Designing a minibinder against YtxJ

The starting design was a 91-residue minibinder set against the bacterial protein YtxJ, a redox-active protein of the bacillithiol system. Its first strand paired with a target strand, and its helix lay across neighbouring helices and loops. All structures and binding effects described here were computed, and none was measured.

Target: MIAAINGPSSAIINQVPASGAQKRRIARLVRLSLTMMMDWVCYDRNVPATLTPLRSVADLDEALAQSAKNPLLLFKHSVECGTSLMALDELKRHLEDASDAVLYRLITVQTEREVSDTTVTRLGVPHRSPQVILVRAGEAVWNASHLQITAEALRAAELRHI

Starting design: QANWILDLLIIEDDDSVTVLGRFSNQDDPSEVYDIRVDVDFDPDAPITEMPPTTVRADEPKTPAAREPLMLAANMAHFEALKAVRDQLRAR

The two are predicted to dock like this:
């Protein structure tokens, strides 16, 4: 709004201008030993006890058979990308409130490649990494990959398909 | 037991995160690697959207460094994504 030029009697005005947005730069330091990184990436020390590794095709087939009674959530994890660590962190948040009725199983793609490949043939879900697959009675009913894997998406999928 | 240390400097702006990493062999001070992760994001976008990300790391100088350095780069990438997520959730 422009004040009238004829004199100060125009009221404009007077608005106090809004200040401009201020940018804030925050810096912080993190120091990690290799042992701490291995604990985070290599699952056993940062993975809830309810997330059980599958180490063989027989383990996978047992979990698929159990999915006739209890829904099964498979998590395919890659140690080669930070996106998979983010997905694991989101799964851990979901597991804080998860139902005892759902079976949670971990497949580490690099060390259990045969198990990972077998999920494609058994379930018909193209491989992604990271990936979650929700299974009921041996059939995939939902999946998500990469940054689609959030605690909110996991809760919504379980509510919808269980 | 390898004696490696990763130091990360996490720099957060309103619309970007930069993680600068230095990964060093404490048993050989000349064996040092630099890592850089840059994430640009829209502060008004949902957390599920993935803005452009660049991950750069030095090449391993020894075969023994290959796996540790890959893990270090993954941790730097994760820390950058976590900073974006945490910033968006706090708004």

Binder residues Trp4 to Glu12 made backbone hydrogen bonds along the target's Ile26 to Leu34. On the binder helix, Met75 and Phe78 rested against the target's Trp40, while Arg85 and Arg89 met acidic residues. Each design was compared with the template, meaning the best design so far.

The first replacement, Met70Pro, changed a binder helix residue that lay against the target's Glu80. Scored against the target, it showed a large predicted loss in affinity. No reliable pose emerged. Proline cannot donate a backbone hydrogen bond, so it probably disrupted the helix.

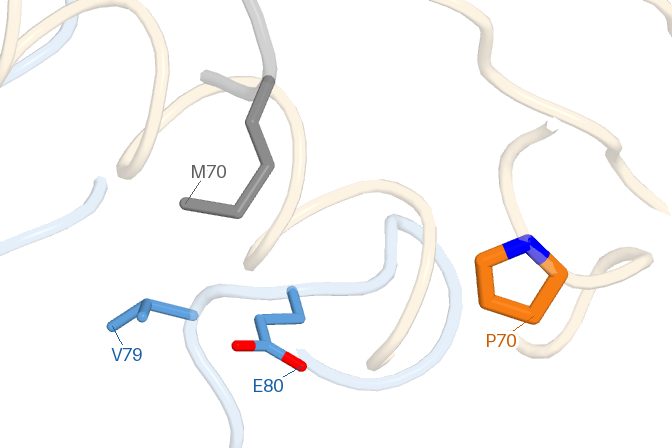
Met70Pro, laid onto the earlier pose near Val79 and Glu80, with the old side chain gray, the new one orange and target residues blue. These views use one predicted model apiece and draw its polar contacts as dashes; the text counts only contacts that most of the models share.

Ala83Asp replaced a helix residue that only grazed the target's Arg28. When it was put into the binder, predicted affinity held, and the template stayed. Asp83 formed a salt bridge with Arg28, but the binder's Glu12 lost its own, so one pairing may simply have displaced another.

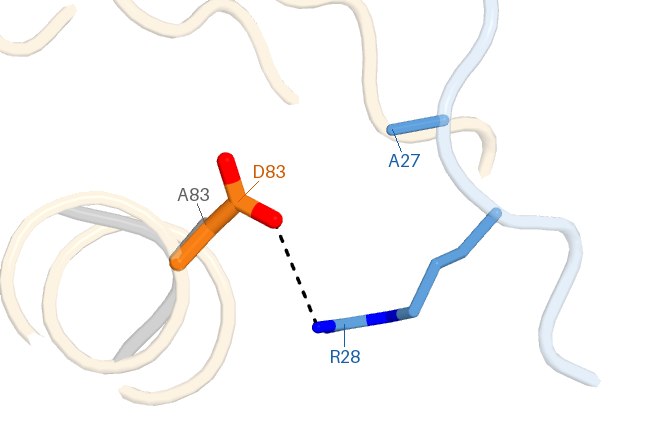
Ala83Asp near the target's Ala27 and Arg28, with the old binder laid onto the new pose.

Glu79Met altered a helix position with no steady target contact. This variant was predicted to gain affinity and became the template. Met79 packed against the target's Val30, a nonpolar neighbour likely to suit methionine better than a charged glutamate. The binder's Lys82 also took over the salt bridge to the target's Asp89 from Arg85, which now hydrogen-bonded to the backbone of the target's Leu147.

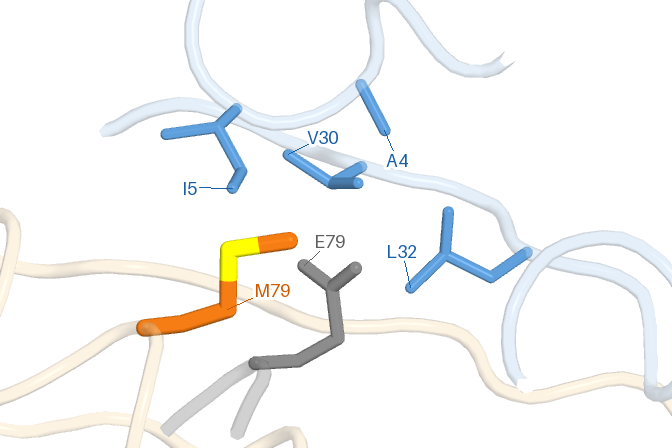
Glu79Met with the target's Ala4, Ile5, Val30 and Leu32.

Lys82Phe exchanged that lysine, paired with Asp89, for an aromatic residue. With it in place, the modelled binder engaged the target far worse than the template did. Phe82 leaned on the target's Met86 but could not pair with Asp89, and the binder's Asn74 lost its hold on the target's Val79 and Cys81. Both the missing charge and the added bulk may have mattered.

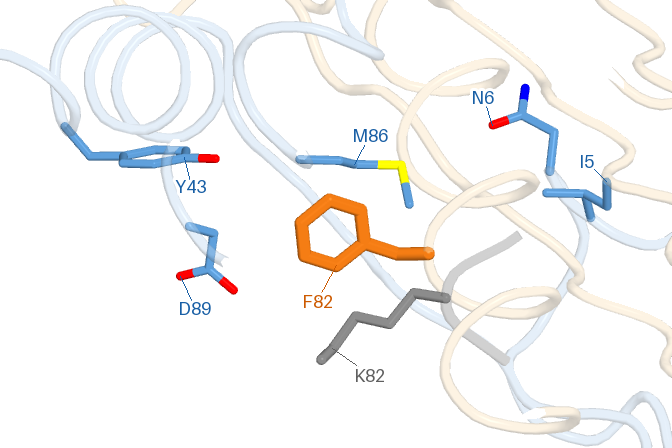
Lys82Phe with target residues including Met86 and Asp89.

Lys82Tyr replaced the same Asp89 partner with a ring bearing a hydroxyl. Incorporating it sharply reduced predicted affinity. Tyr82 touched Met86 and hydrogen-bonded to Asp89, yet Asn74 lost the same contacts. Together, the two aromatic designs suggested that this acidic patch preferred a flexible, positive side chain, and Lys82 stayed.

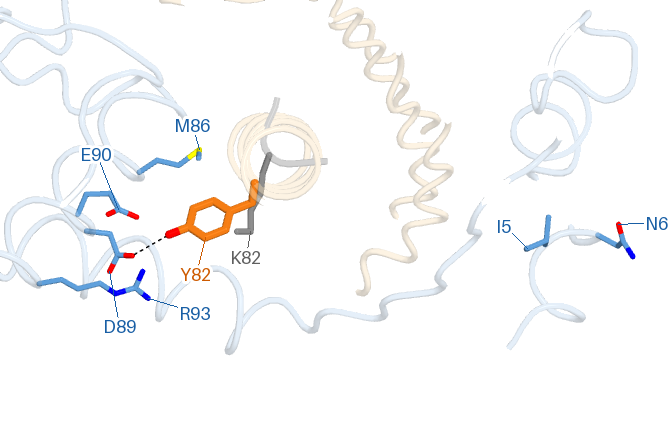
Lys82Tyr with target residues including Met86, Asp89, Glu90 and Arg93.

Thr48Ile changed a binder loop residue that brushed the target's Leu147 and Gln148. Its computed affinity was essentially unchanged, and it was not kept. Isoleucine touched them just as lightly, probably burying too little surface to matter.

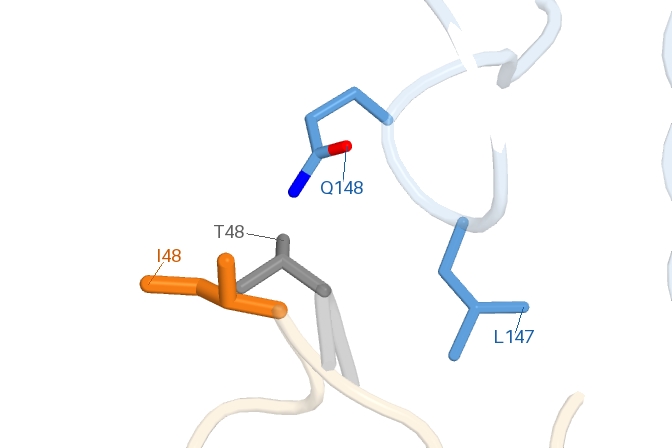
Thr48Ile beside the target's Leu147 and Gln148.

Leu8Tyr enlarged a binder strand residue whose backbone hydrogen-bonded to the target's Val30. When it went in, predicted affinity fell steeply. Tyr8 kept that bond and added packing on the target's Val30 and Leu32, but the binder's Ile10 came off Arg28 and Asn74 off Cys81. The ring may have been too large, gaining local contact at the expense of the wider fit.

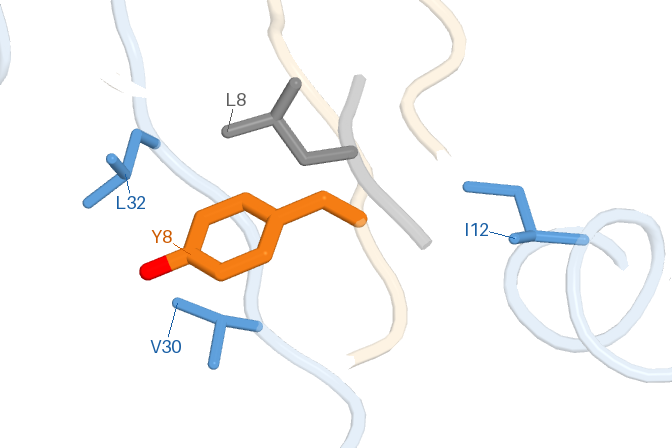
Leu8Tyr with the target's Ile12, Val30 and Leu32.

Glu49Ala shortened a loop residue that scarcely reached the target's Leu147. The variant was predicted to gain affinity and was carried forward as the template. Ala49 made equally faint contact, and the binder's Leu71 lost its packing on the target's Met38, so the contacts did not explain the gain.

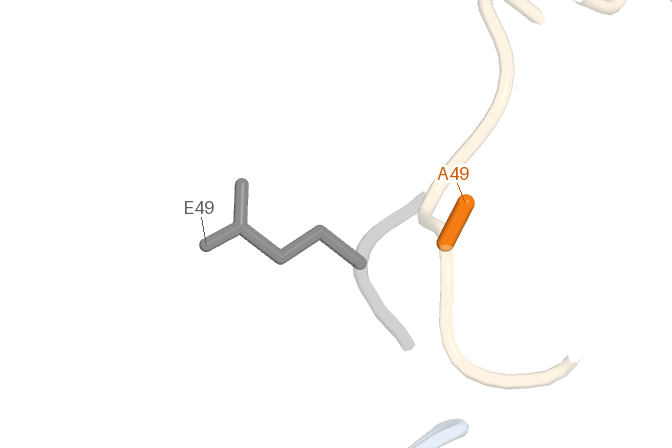
Glu49Ala, with no target residue close enough to be drawn.

Leu81Tyr replaced a helix residue resting on the target's Thr83 and Met86. With tyrosine in place, predicted binding was weaker than the template's, so leucine stayed. Tyr81 touched Met86 but not Thr83, suggesting that a long, rigid ring fitted this surface less well than a compact, branched chain.

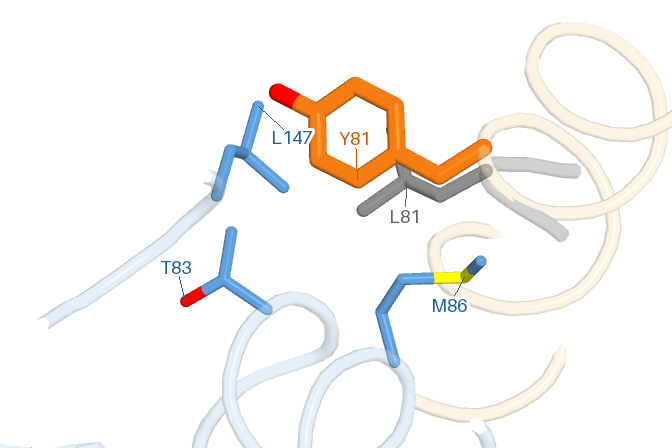
Leu81Tyr with the target's Thr83, Met86 and Leu147.

Leu71Glu put a charge where the binder helix met the target's Val41. Incorporating it did not appreciably alter predicted affinity, and the template remained. Glu71 left Val41 and only skimmed the target's Leu34 and Met38. The leucine's packing apparently contributed little.

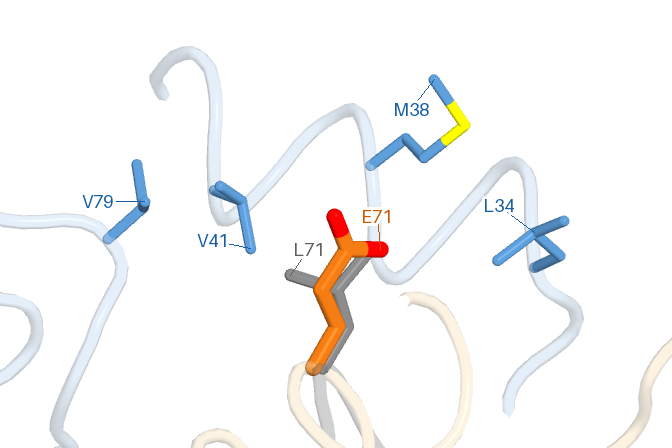
Leu71Glu with the target's Leu34, Met38, Val41 and Val79.

Glu12Tyr changed a strand residue that bonded to the backbone of the target's Ile26 and formed a salt bridge with Arg28. The variant showed no real change in computed affinity and was set aside. Tyr12 kept the backbone bond and packed on Ile26, which may have offset the lost salt bridge.

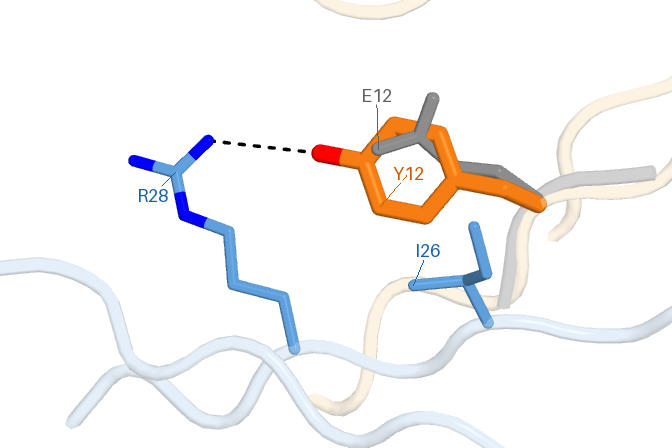
Glu12Tyr beside the target's Ile26 and Arg28.

Asp7Glu lengthened the binder strand residue paired with the target's Arg31. When it was introduced, predicted affinity held, leaving the template as it was. Glu7 lost the salt bridge and only grazed Val30 and Arg31, so that pairing seemed dispensable.

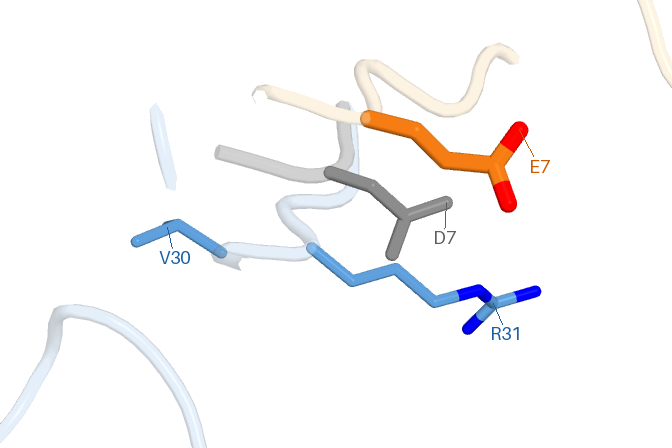
Asp7Glu beside the target's Val30 and Arg31.

Leu8Gln returned to the binder position whose backbone paired with Val30. This variant was expected to keep the template's affinity and was not adopted. Gln8 preserved the backbone bond. Since a polar residue near leucine's size was tolerated and tyrosine was not, size appeared to matter more here than hydrophobicity.

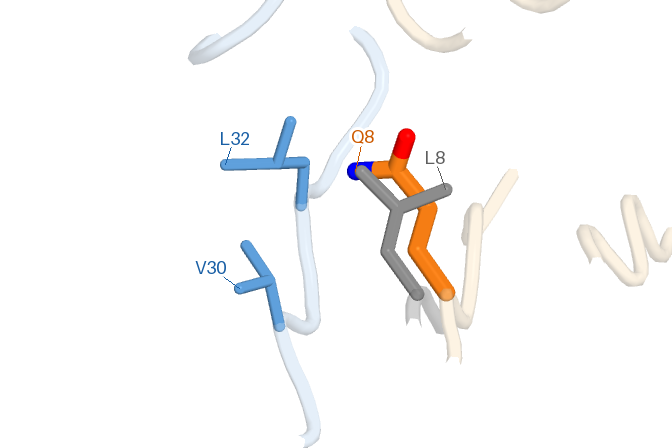
Leu8Gln with the target's Val30 and Leu32.

Asp13Glu and Gln87Arg came together. On the binder strand, Asp13 packed and formed a salt bridge with the target's Arg25, while Gln87 on the helix had no lasting target contact. With both in place, the modelled binder engaged the target better, and this design became the template. Glu13 retained the Arg25 contacts, Arg87 made no steady ones, and the binder's Glu67 gained a hydrogen bond to the target's Tyr43. Neither replacement could be credited alone, and their own contacts offered no clear reason.

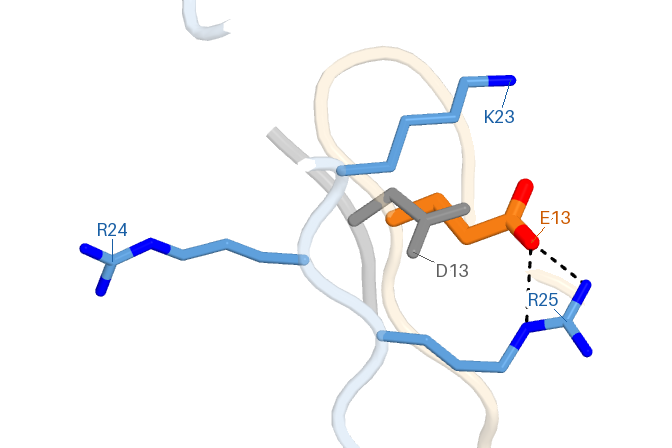
Asp13Glu with the target's Lys23, Arg24 and Arg25.

Ile47Leu and Arg89Asn were also made as a pair. The binder's loop residue Ile47 lay on the target's Thr150, and its helix residue Arg89 formed salt bridges with Glu90 and Glu152 while lying against Arg93. Incorporating the pair greatly reduced predicted affinity. Leu47 shifted to the target's Leu147, and Asn89 made no steady contact. Losing the salt bridges was a plausible cause, though the loop change could have contributed.

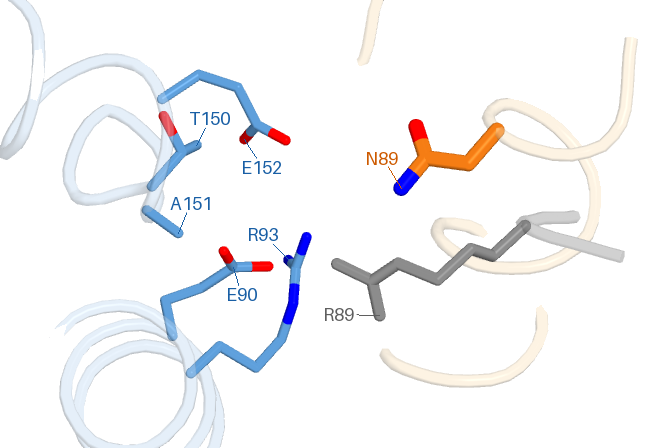
Arg89Asn with target residues including Glu90, Arg93 and Glu152.

The best design therefore carried Asp13Glu, Glu49Ala, Glu79Met and Gln87Arg. It was predicted to bind far better than the starting design, with a confidently modelled interface.

Final design: QANWILDLLIIEEDDSVTVLGRFSNQDDPSEVYDIRVDVDFDPDAPITAMPPTTVRADEPKTPAAREPLMLAANMAHFMALKAVRDRLRAR

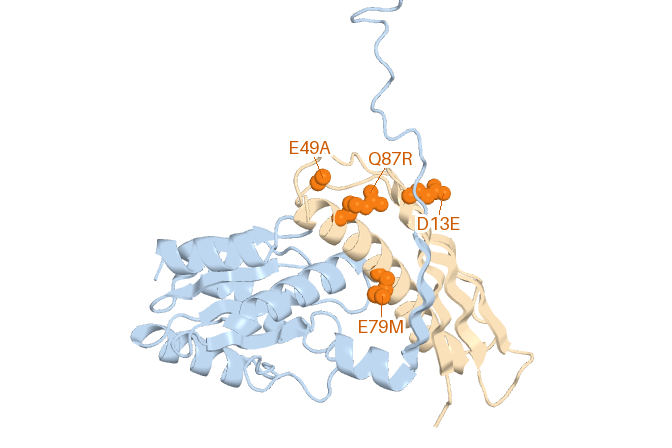
The final complex, with the target pale blue, the binder pale orange and side chains that differ from the start as orange spheres.

The predictions favored a binder strand paired through the backbone at positions 4, 6, 8, 10 and 12, with a moderate-sized side chain at 8 and an acid at 13 facing the target's Arg25. They favored an intact helix, with nonpolar Met75, Phe78 and Leu81 covering the target's surface around Met37, Trp40 and Met86, and polar Asn74 bonding to the backbone of its Val79 and Glu80. Methionine was preferred to glutamate at binder position 79, although its Val30 contact did not persist in the final model, and alanine was preferred at 49.

The target's acidic Asp89, Glu90 and Glu152 appeared best served by long, positive side chains, supplied by the binder's Lys82, Arg85 and Arg89. Binder positions 7, 12, 48, 71 and 83 tolerated the replacements tried. The predictions argued against proline at 70, aromatic rings at 8, 81 and 82, and, less certainly, giving up the charge at 89.